# A helical minibinder against the sigma factor SigV

The starting design is a 68-residue minibinder that lays two helices against its target, the bacterial RNA polymerase sigma factor SigV. No experiments stand behind these structures and outcomes; all are computed predictions.

Target sequence: MIMNVYLVYQKYNKDFVSFAKSITYNEDRAVDLVQDTYVAALEREEIFANMNEYQIKGWFFTTIKNKNIDNIRKQAKLTYLENDEIFEGYGDFEESAVIRILLEKLPPNNRRVLLLKYKMSLNSSEIGKILGISPSTVRSRLSASLKILKNRLWEE

Starting binder: MTEKESLRDFLQMADSGVASFRRRAERSDDPEEIAGSRASANFLAGIAADVREQFPPLVAEIDREEAQ

Computed backbone of the complex, before any changes:
């Protein structure tokens, strides 16, 4: 039982870390997510009794993604009450005039949806859970944001 | 400026920016710069892809004109 989880963790560790890096853009946080996922697996090892190697691997990827979403939600909760702009700094990416101009064209609520979608690679359901709004509202804000960017980029 | 002209300008800027960030990531030996440049490229490419999907008739006109 525990050996199967350990073997999957050992065999696919590099893949898990690489995936975690792709969604956190931060090596230390990626390693922590993968380690937290392994700890979670050990706490619930009985659920893997009837899983094959590939089902366990899938559980790891899903759990890594879900733990990252939970971290973003906790951070948004802590900073949303104080300042919407703090959430926009979650994760680092190479700053440029182009990205700054794009973000400055958007109202704050639209900017948050854009960042969660394209910086954090979340879908509308995941974004809705973080922001406390429906997936339909997320899609509507995203559509409106793209229209704003298309129409207003060079007007200033 | 027409809606089509604005879209063309946006897509040209986005495509150029994506290429620039990807080149920076490819030439860098700094892990933070590589990760940041890839994140920036993915961000801009994702926006551009979804803009293309949201305005198909305008994109089709632009693509036809660029092929001439």
């Amino acid at each position: 039982m525990i050996m199967n989880v350990y073997l999957v963790y050992q065999k696919y560790n590099k893949d898990f870390v690489s995936f975690a890096k792709s969604i956190t853009y931060n090596e230390d946080r990626a390693v922590d997510l993968v380690q937290d996922t392994y700890v979670a697996a050990l706490e619930r090892e009985e659920i893997f009794a009837n899983m094959n190697e590939y089902q366990i691997k899938g559980w790891f990827f899903t759990t890594i993604k879900n733990k990252n979403i939970d971290n973003i939600r906790k951070q948004a909760k802590l900073t949303y009450l104080e300042n919407d702009e703090i959430f926009e700094g979650y994760g680092d990416f190479e700053e440029s005039a182009v990205i700054r101009i794009l973000l400055e064209k958007l109202p704050p609520n639209n900017r948050r949806v854009l960042l969660l979608k394209y910086k954090m690679s979340l879908n509308s359901s995941e974004i809705g859970k973080i922001l406390g709004i429906s997936p339909s509202t997320v899609r509507s804000r995203l559509s409106a944001s793209l229209k704003i960017l298309k129409n207003r980029l060079w007007e200033e | 400026m027409t809606e089509k002209e604005s879209l063309r300008d946006f897509l040209q800027m986005a495509d150029s920016g994506v290429a620039s960030f990807r080149r920076r990531a490819e030439r860098s030996d700094d892990p933070e710069e590589i990760a940041g440049s890839r994140a920036s490229a993915n961000f801009l490419a994702g926006i551009a892809a979804d803009v293309r999907e949201q305005f198909p008739p305008l994109v089709a006109e632009i693509d036809r004109e660029e092929a001439q």

Binder helix 1 runs from the target's C-terminal stretch, around Lys150 and Trp154, toward target Glu94 and Ile99. Helix 2 returns across target Leu114, Tyr118 and Leu146. Each variant is compared with the current lead, initially the starting design, and its substitutions are kept only if it takes over that role.

## Helix 2 and the neighboring end of helix 1

What does Gly36Asp do in helix 2, where the glycine makes a backbone-to-backbone hydrogen bond with target Glu94?

Result: It is predicted to destabilize the complex greatly. The hydrogen bond disappears and Asp36 only grazes target Tyr25. Binder Phe10, Met13 and Phe21 each lose packing, although Ile47 gains target Leu149. A side chain probably obstructs the close backbone approach, and its negative charge may also repel Glu94.

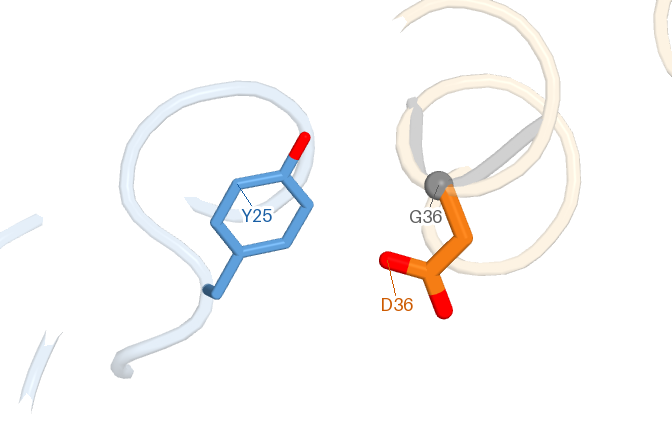
Gly36Asp near target Tyr25, with the old binder laid onto the new pose; in close-ups the old side chain is gray, the new one orange and target residues blue. The close-ups each come from a single predicted structure, whose polar contacts are dashed; the text counts only contacts that most of the models share.

How do Ala39Val and Gly46Gln fare together? In helix 2, the alanine rests on target Tyr25 and the glycine skims target Tyr118.

Result: Predicted binding is essentially unchanged. Val39 adds target Phe93 and Lys119, and Gln46 packs against Tyr118 and hydrogen-bonds to its backbone. Binder Phe10 loses target Leu102, however, and the extra contacts bring no net gain.

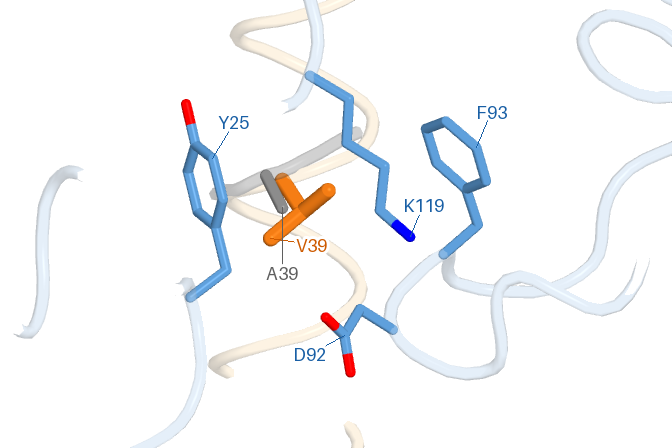
Ala39Val with target Tyr25, Asp92, Phe93 and Lys119.

What follows from Phe43Leu with Phe55Tyr? Binder Phe43 sits among target Ile99, Leu114, Leu115, Tyr118 and Lys119, while Phe55, in a loop after helix 2, lies against target Lys147 and Lys150.

Result: The pair comes out far behind in the prediction, with no reliable placement of the binder. Leucine may underfill the hydrophobic site that the ring occupies, though the added hydroxyl at 55 could also contribute.

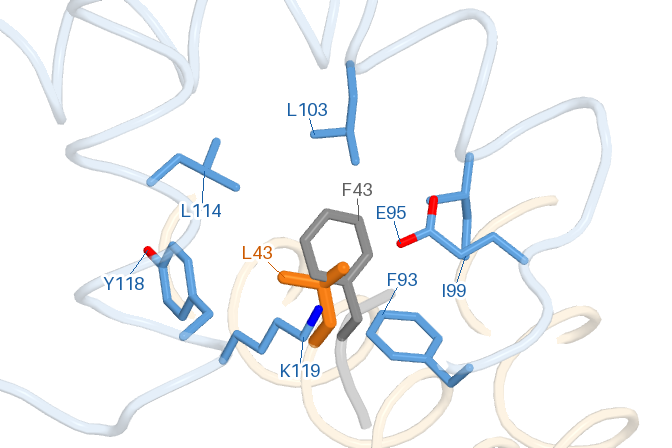
Phe43Leu with target residues including Ile99, Leu114, Tyr118 and Lys119.

What is the effect of Phe21Asn, replacing a helix 1 ring that covers target Glu94, Ser96 and Ile99?

Result: The variant is predicted to bind more weakly. Asn21 makes only glancing contact with Glu94 and Ser96, and binder Arg24 loses its salt bridge to Glu94. A small polar amide seems a poor replacement for a broad nonpolar surface.

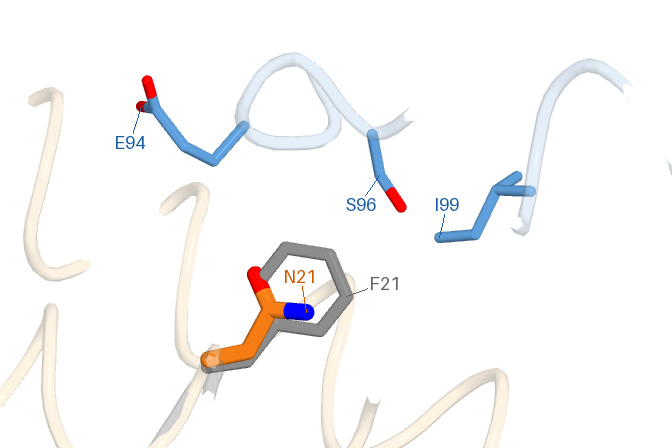
Phe21Asn with target Glu94, Ser96 and Ile99.

How does helix 2 respond to Ala39Leu and Ile47Leu? The alanine contacts target Tyr25, and the isoleucine meets target Leu114 and Tyr118.

Result: The combination is computed to be strongly unfavorable and yields no trustworthy pose. Leucine might be too long at 39, where valine is accommodated, or its different branching might fit badly at 47. The two effects cannot be separated.

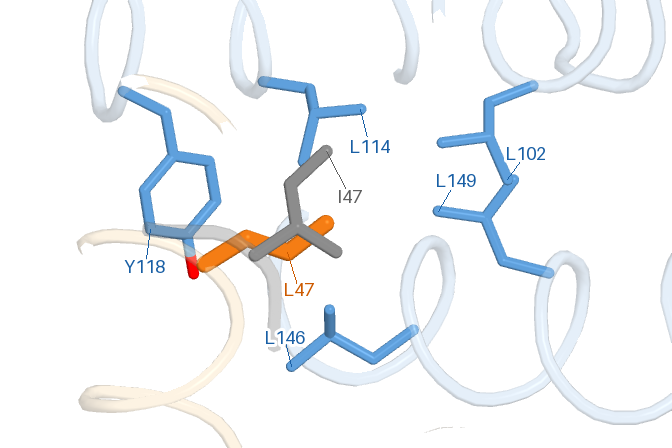
Ile47Leu with target Leu102, Leu114, Tyr118, Leu146 and Leu149.

## The Phe93 to Leu102 patch and the start of helix 1

What happens with Ala14Leu and Ser40Tyr? Binder Ala14, in helix 1, has no consistent target partner, and Ser40, in helix 2, hydrogen-bonds to the backbone of target Glu94.

Result: The pair is predicted to stabilize the complex and becomes the current lead. Tyr40 packs against target Ser96 and Ile99, while Leu14 brushes target Leu102. Binder Phe21 gives up packing on Glu94 and Ser96, and Arg24 on Glu94. The tyrosine may take over some of that coverage, but neither substitution can be credited alone.

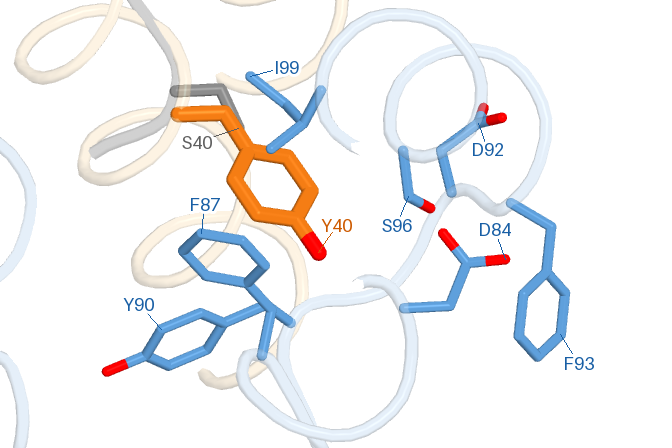
Ser40Tyr with target residues including Asp92, Phe93, Ser96 and Ile99.

What does Phe21Gln do, now that this binder ring only grazes target Ser96?

Result: It is predicted to be very harmful, leaving the binding pose uncertain. So light a contact does not explain the loss. Since both amides tried here fare poorly, the ring may also support the packing between the binder's own helices.

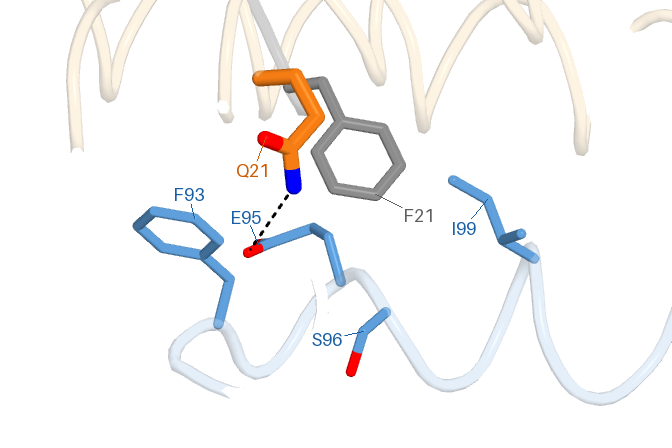
Phe21Gln with target Phe93, Glu95, Ser96 and Ile99.

How does Glu3Phe play out at the start of helix 1, where the glutamate forms a salt bridge with target Lys150?

Result: The variant falls far behind in the prediction, and no dependable pose emerges. Phenylalanine cannot pair with the lysine's charge, so the lost salt bridge is a likely cause. An acidic residue also suits the first turn of a helix.

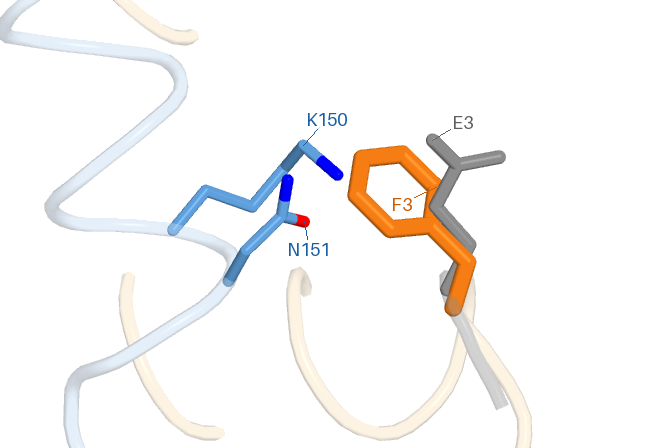
Glu3Phe near target Lys150 and Asn151, with the variant laid onto the earlier design's pose.

What comes of Gly17Asn, at a helix 1 position with no persistent target contact?

Result: This variant is predicted to bind more tightly, and Asn17 joins Leu14 and Tyr40 in the current lead. The asparagine packs against target Val98, and binder Tyr40 gains a hydrogen bond to the backbone of target Phe93, though binder Met13 loses target Leu102. The side chain plausibly fills a gap, and replacing a flexible glycine may steady the helix.

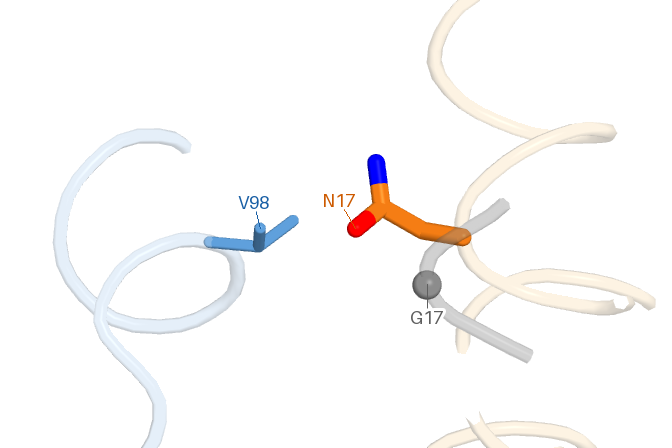
Gly17Asn with target Val98.

What if Ser6Leu accompanies the reversion Tyr40Ser? Binder Ser6 skims target Lys150. Tyr40 packs against target Phe93, Ser96 and Ile99 and hydrogen-bonds to the backbones of Asp92 and Phe93.

Result: The pair is predicted to be harmless but no improvement, so the lead keeps Tyr40. Leu6 merely brushes Lys150 and Asn151. Ser40 regains the backbone of target Glu94, binder Phe21 repacks on Glu94 and Ser96, and the salt bridge from binder Arg24 returns. Meanwhile binder Leu44 and Ile47 lose target Val98 and Leu114, respectively. This patch apparently allows two comparable arrangements.

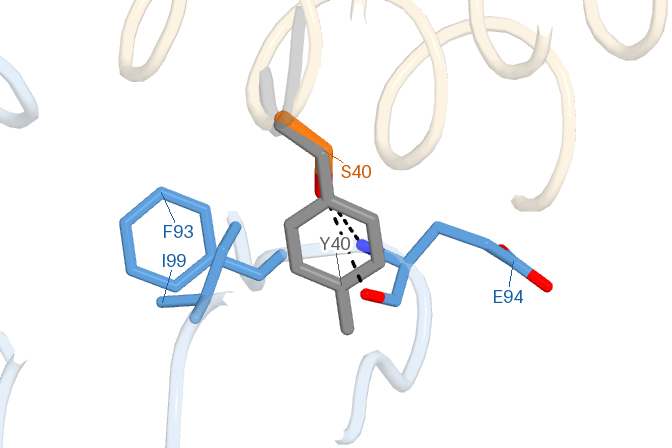
Tyr40Ser with target Phe93, Glu94 and Ile99, the old binder laid onto the new pose.

What about Ser6Gly with Tyr40Trp, which replace the same light touch on target Lys150 and the same ring against target Phe93, Ser96 and Ile99?

Result: A large destabilization of the complex is predicted. Trp40 keeps Ile99 but shifts toward target Leu115 and Lys119, without the backbone hydrogen bonds, and Gly6 grazes target Trp154. Binder Ala35 gains target Tyr25, while Phe43 loses Phe93 and Leu44 loses Val98. The bulky indole may displace its neighbors, and glycine may loosen helix 1.

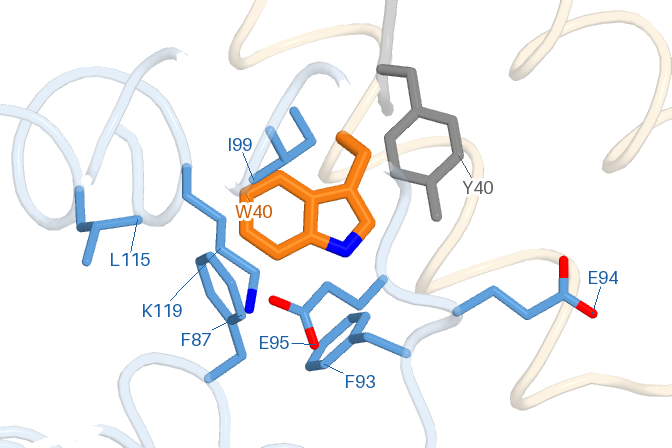
Tyr40Trp with target residues including Phe93, Ile99, Leu115 and Lys119.

## Around the target's C-terminal stretch

How do Phe10Asp and Val51Leu fare? Binder Phe10 lies against target Leu149, Lys150 and Leu153, and Val51, in helix 2, against target Leu146.

Result: Binding is predicted to be much weaker. Asp10 leaves Leu149 and Lys150, contacting target Arg152 and Leu153 and hydrogen-bonding to the latter's backbone. Leu51 keeps Leu146 and adds Lys150. Binder Met1 and Ser6 find new contacts nearby, but Asp9 and Gln54 lose packing. The likeliest cost is a charge replacing a ring on a hydrophobic patch, although Leu51 may share responsibility.

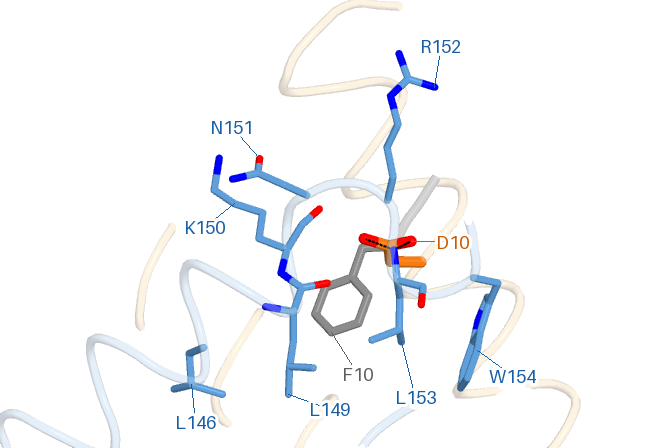
Phe10Asp with target residues including Leu149, Lys150, Arg152 and Leu153.

What do Ser6Asp and Leu14Val do to helix 1, where the old residues lightly touch target Lys150 and Leu102, respectively?

Result: The prediction is about level with the current lead, which stays. Asp6 grazes target Lys150, Asn151 and Arg152, and Val14 has no lasting partner. Binder Met13 picks up target Trp154, and Ile47 picks up Leu149. Leucine's light contact at 14 appears dispensable in this combination.

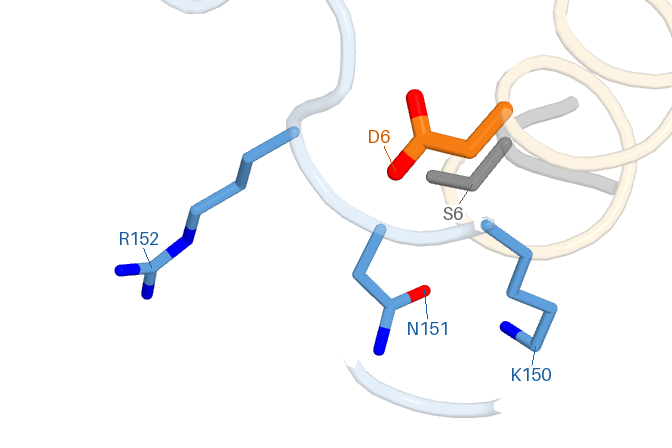
Ser6Asp with target Lys150, Asn151 and Arg152.

What is the outcome of Asp9Lys with Ile47Glu? Binder Asp9 rests on target Trp154, and Ile47 on target Leu114 and Tyr118.

Result: Together they are computed to be highly unfavorable, and the binder has no well-defined placement. Burying a carboxylate against leucine and an aromatic ring is probably costly, though the charge reversal at 9 is not tested separately.

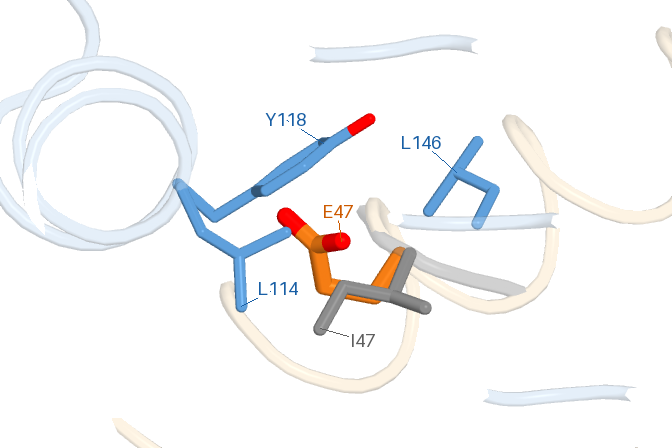
Ile47Glu near target Leu114, Tyr118 and Leu146, with the variant laid onto the earlier design's pose.

How does helix 1 take Leu7Phe and Phe10Pro? Both old residues pack against target Lys150, and Phe10 also against Leu149 and Leu153.

Result: The variant comes out behind in the prediction. Phe7 finds no stable contact, and Pro10 lies against target Leu153 and Trp154. Binder Leu14, Phe43 and Ile47 gain leucine contacts, but the Glu3 salt bridge, the Asp9 packing and Tyr40's hydrogen bond to target Asp92 all go. Proline lacks a backbone NH and may distort the helix, shifting the interface.

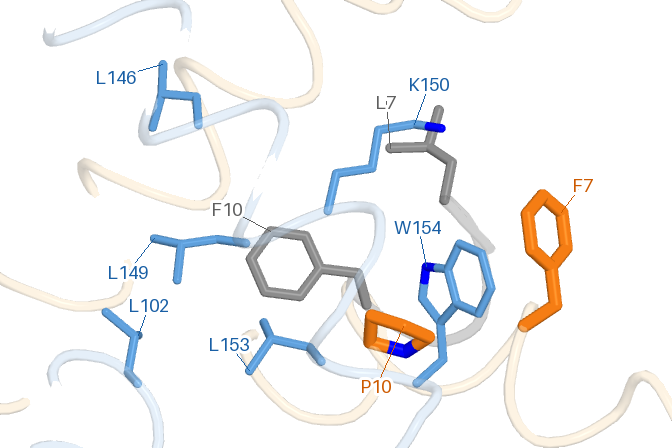
Phe10Pro and Leu7Phe with target residues including Leu149, Lys150, Leu153 and Trp154.

What do Glu3Leu and Phe10Val bring, in place of the salt bridge to target Lys150 and the ring on target Leu149, Lys150 and Leu153?

Result: They are predicted to be severely harmful, with no credible pose. Leucine removes the charge pair, as phenylalanine does at 3, and valine has much less reach than the ring at 10. Either could account for the loss.

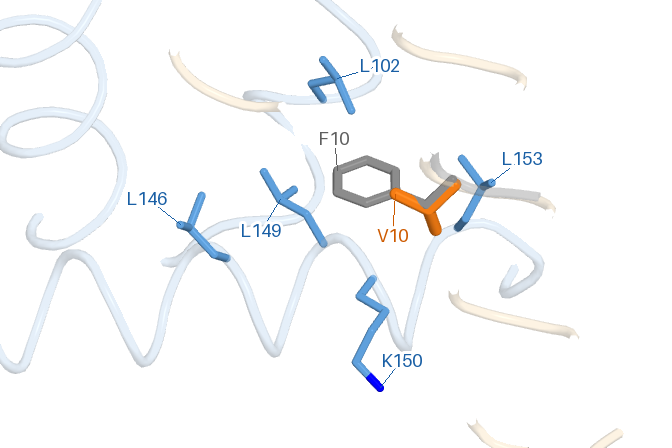
Phe10Val near target residues including Leu149, Lys150 and Leu153, with the variant laid onto the earlier design's pose.

What happens with Ser6Lys and Asp9Gly? In helix 1, the serine skims target Lys150 and the aspartate packs against target Trp154.

Result: The pair is computed to be favorable and enters the current lead. Lys6 now lies against Trp154, which Gly9 hardly reaches. Lysine's long, positively tipped side chain suits an indole ring, and removing the aspartate may make room for it, but the individual contributions are unknown.

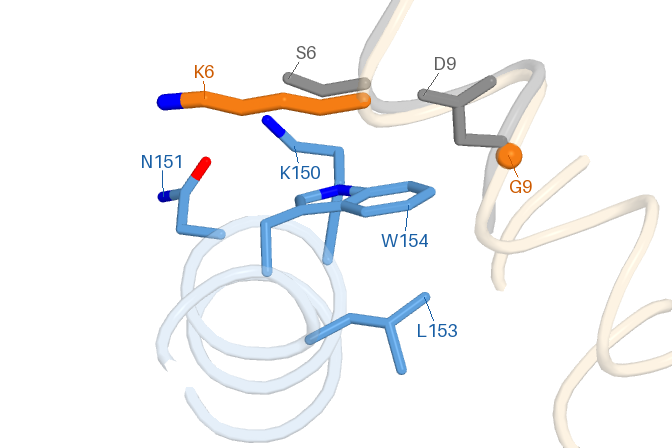
Ser6Lys and Asp9Gly with target Lys150, Asn151, Leu153 and Trp154.

## The interface as a whole

The best design carries Ser6Lys, Asp9Gly, Ala14Leu, Gly17Asn and Ser40Tyr. It comes out far ahead of the starting design in the prediction, with a confidently modelled interface.

Final binder: MTEKEKLRGFLQMLDSNVASFRRRAERSDDPEEIAGSRAYANFLAGIAADVREQFPPLVAEIDREEAQ

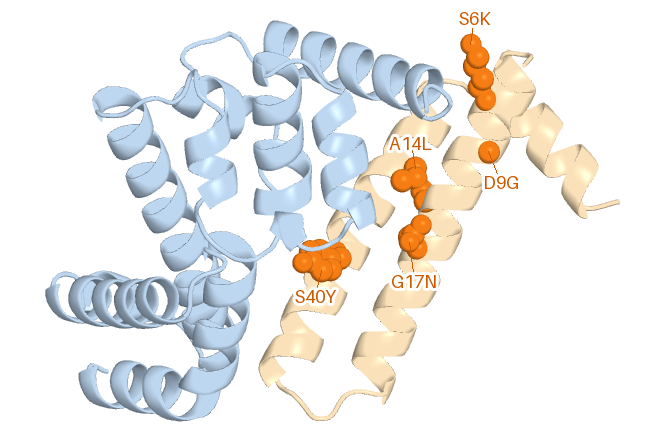
The final complex, with the target pale blue, the binder pale orange and side chains that differ from the start as orange spheres.

The predictions favor a hydrophobic center: binder Phe10 on target Leu149 and Leu153, Phe43 on Phe93, Ile99 and Tyr118, and Ile47 on Leu114 and Tyr118. Every variant altering these positions falls behind, although each also carries a second substitution. Binder Asp50 and Gln54 hydrogen-bond to target Tyr118 and Ser143 but are never varied.

Single substitutions give clearer support for glutamate at binder position 3 opposite target Lys150, phenylalanine at 21, glycine at 36 and asparagine at 17 against target Val98. Lys6 with Gly9 suits target Trp154. Position 40 accommodates tyrosine or serine in the combinations tried, and 39 accommodates alanine or valine.

The predictions argue against charges or smaller side chains in the hydrophobic center, amides at 21, aspartate at 36 and nonpolar replacements at 3. With less certainty, they also disfavor proline within helix 1 and tryptophan at 40.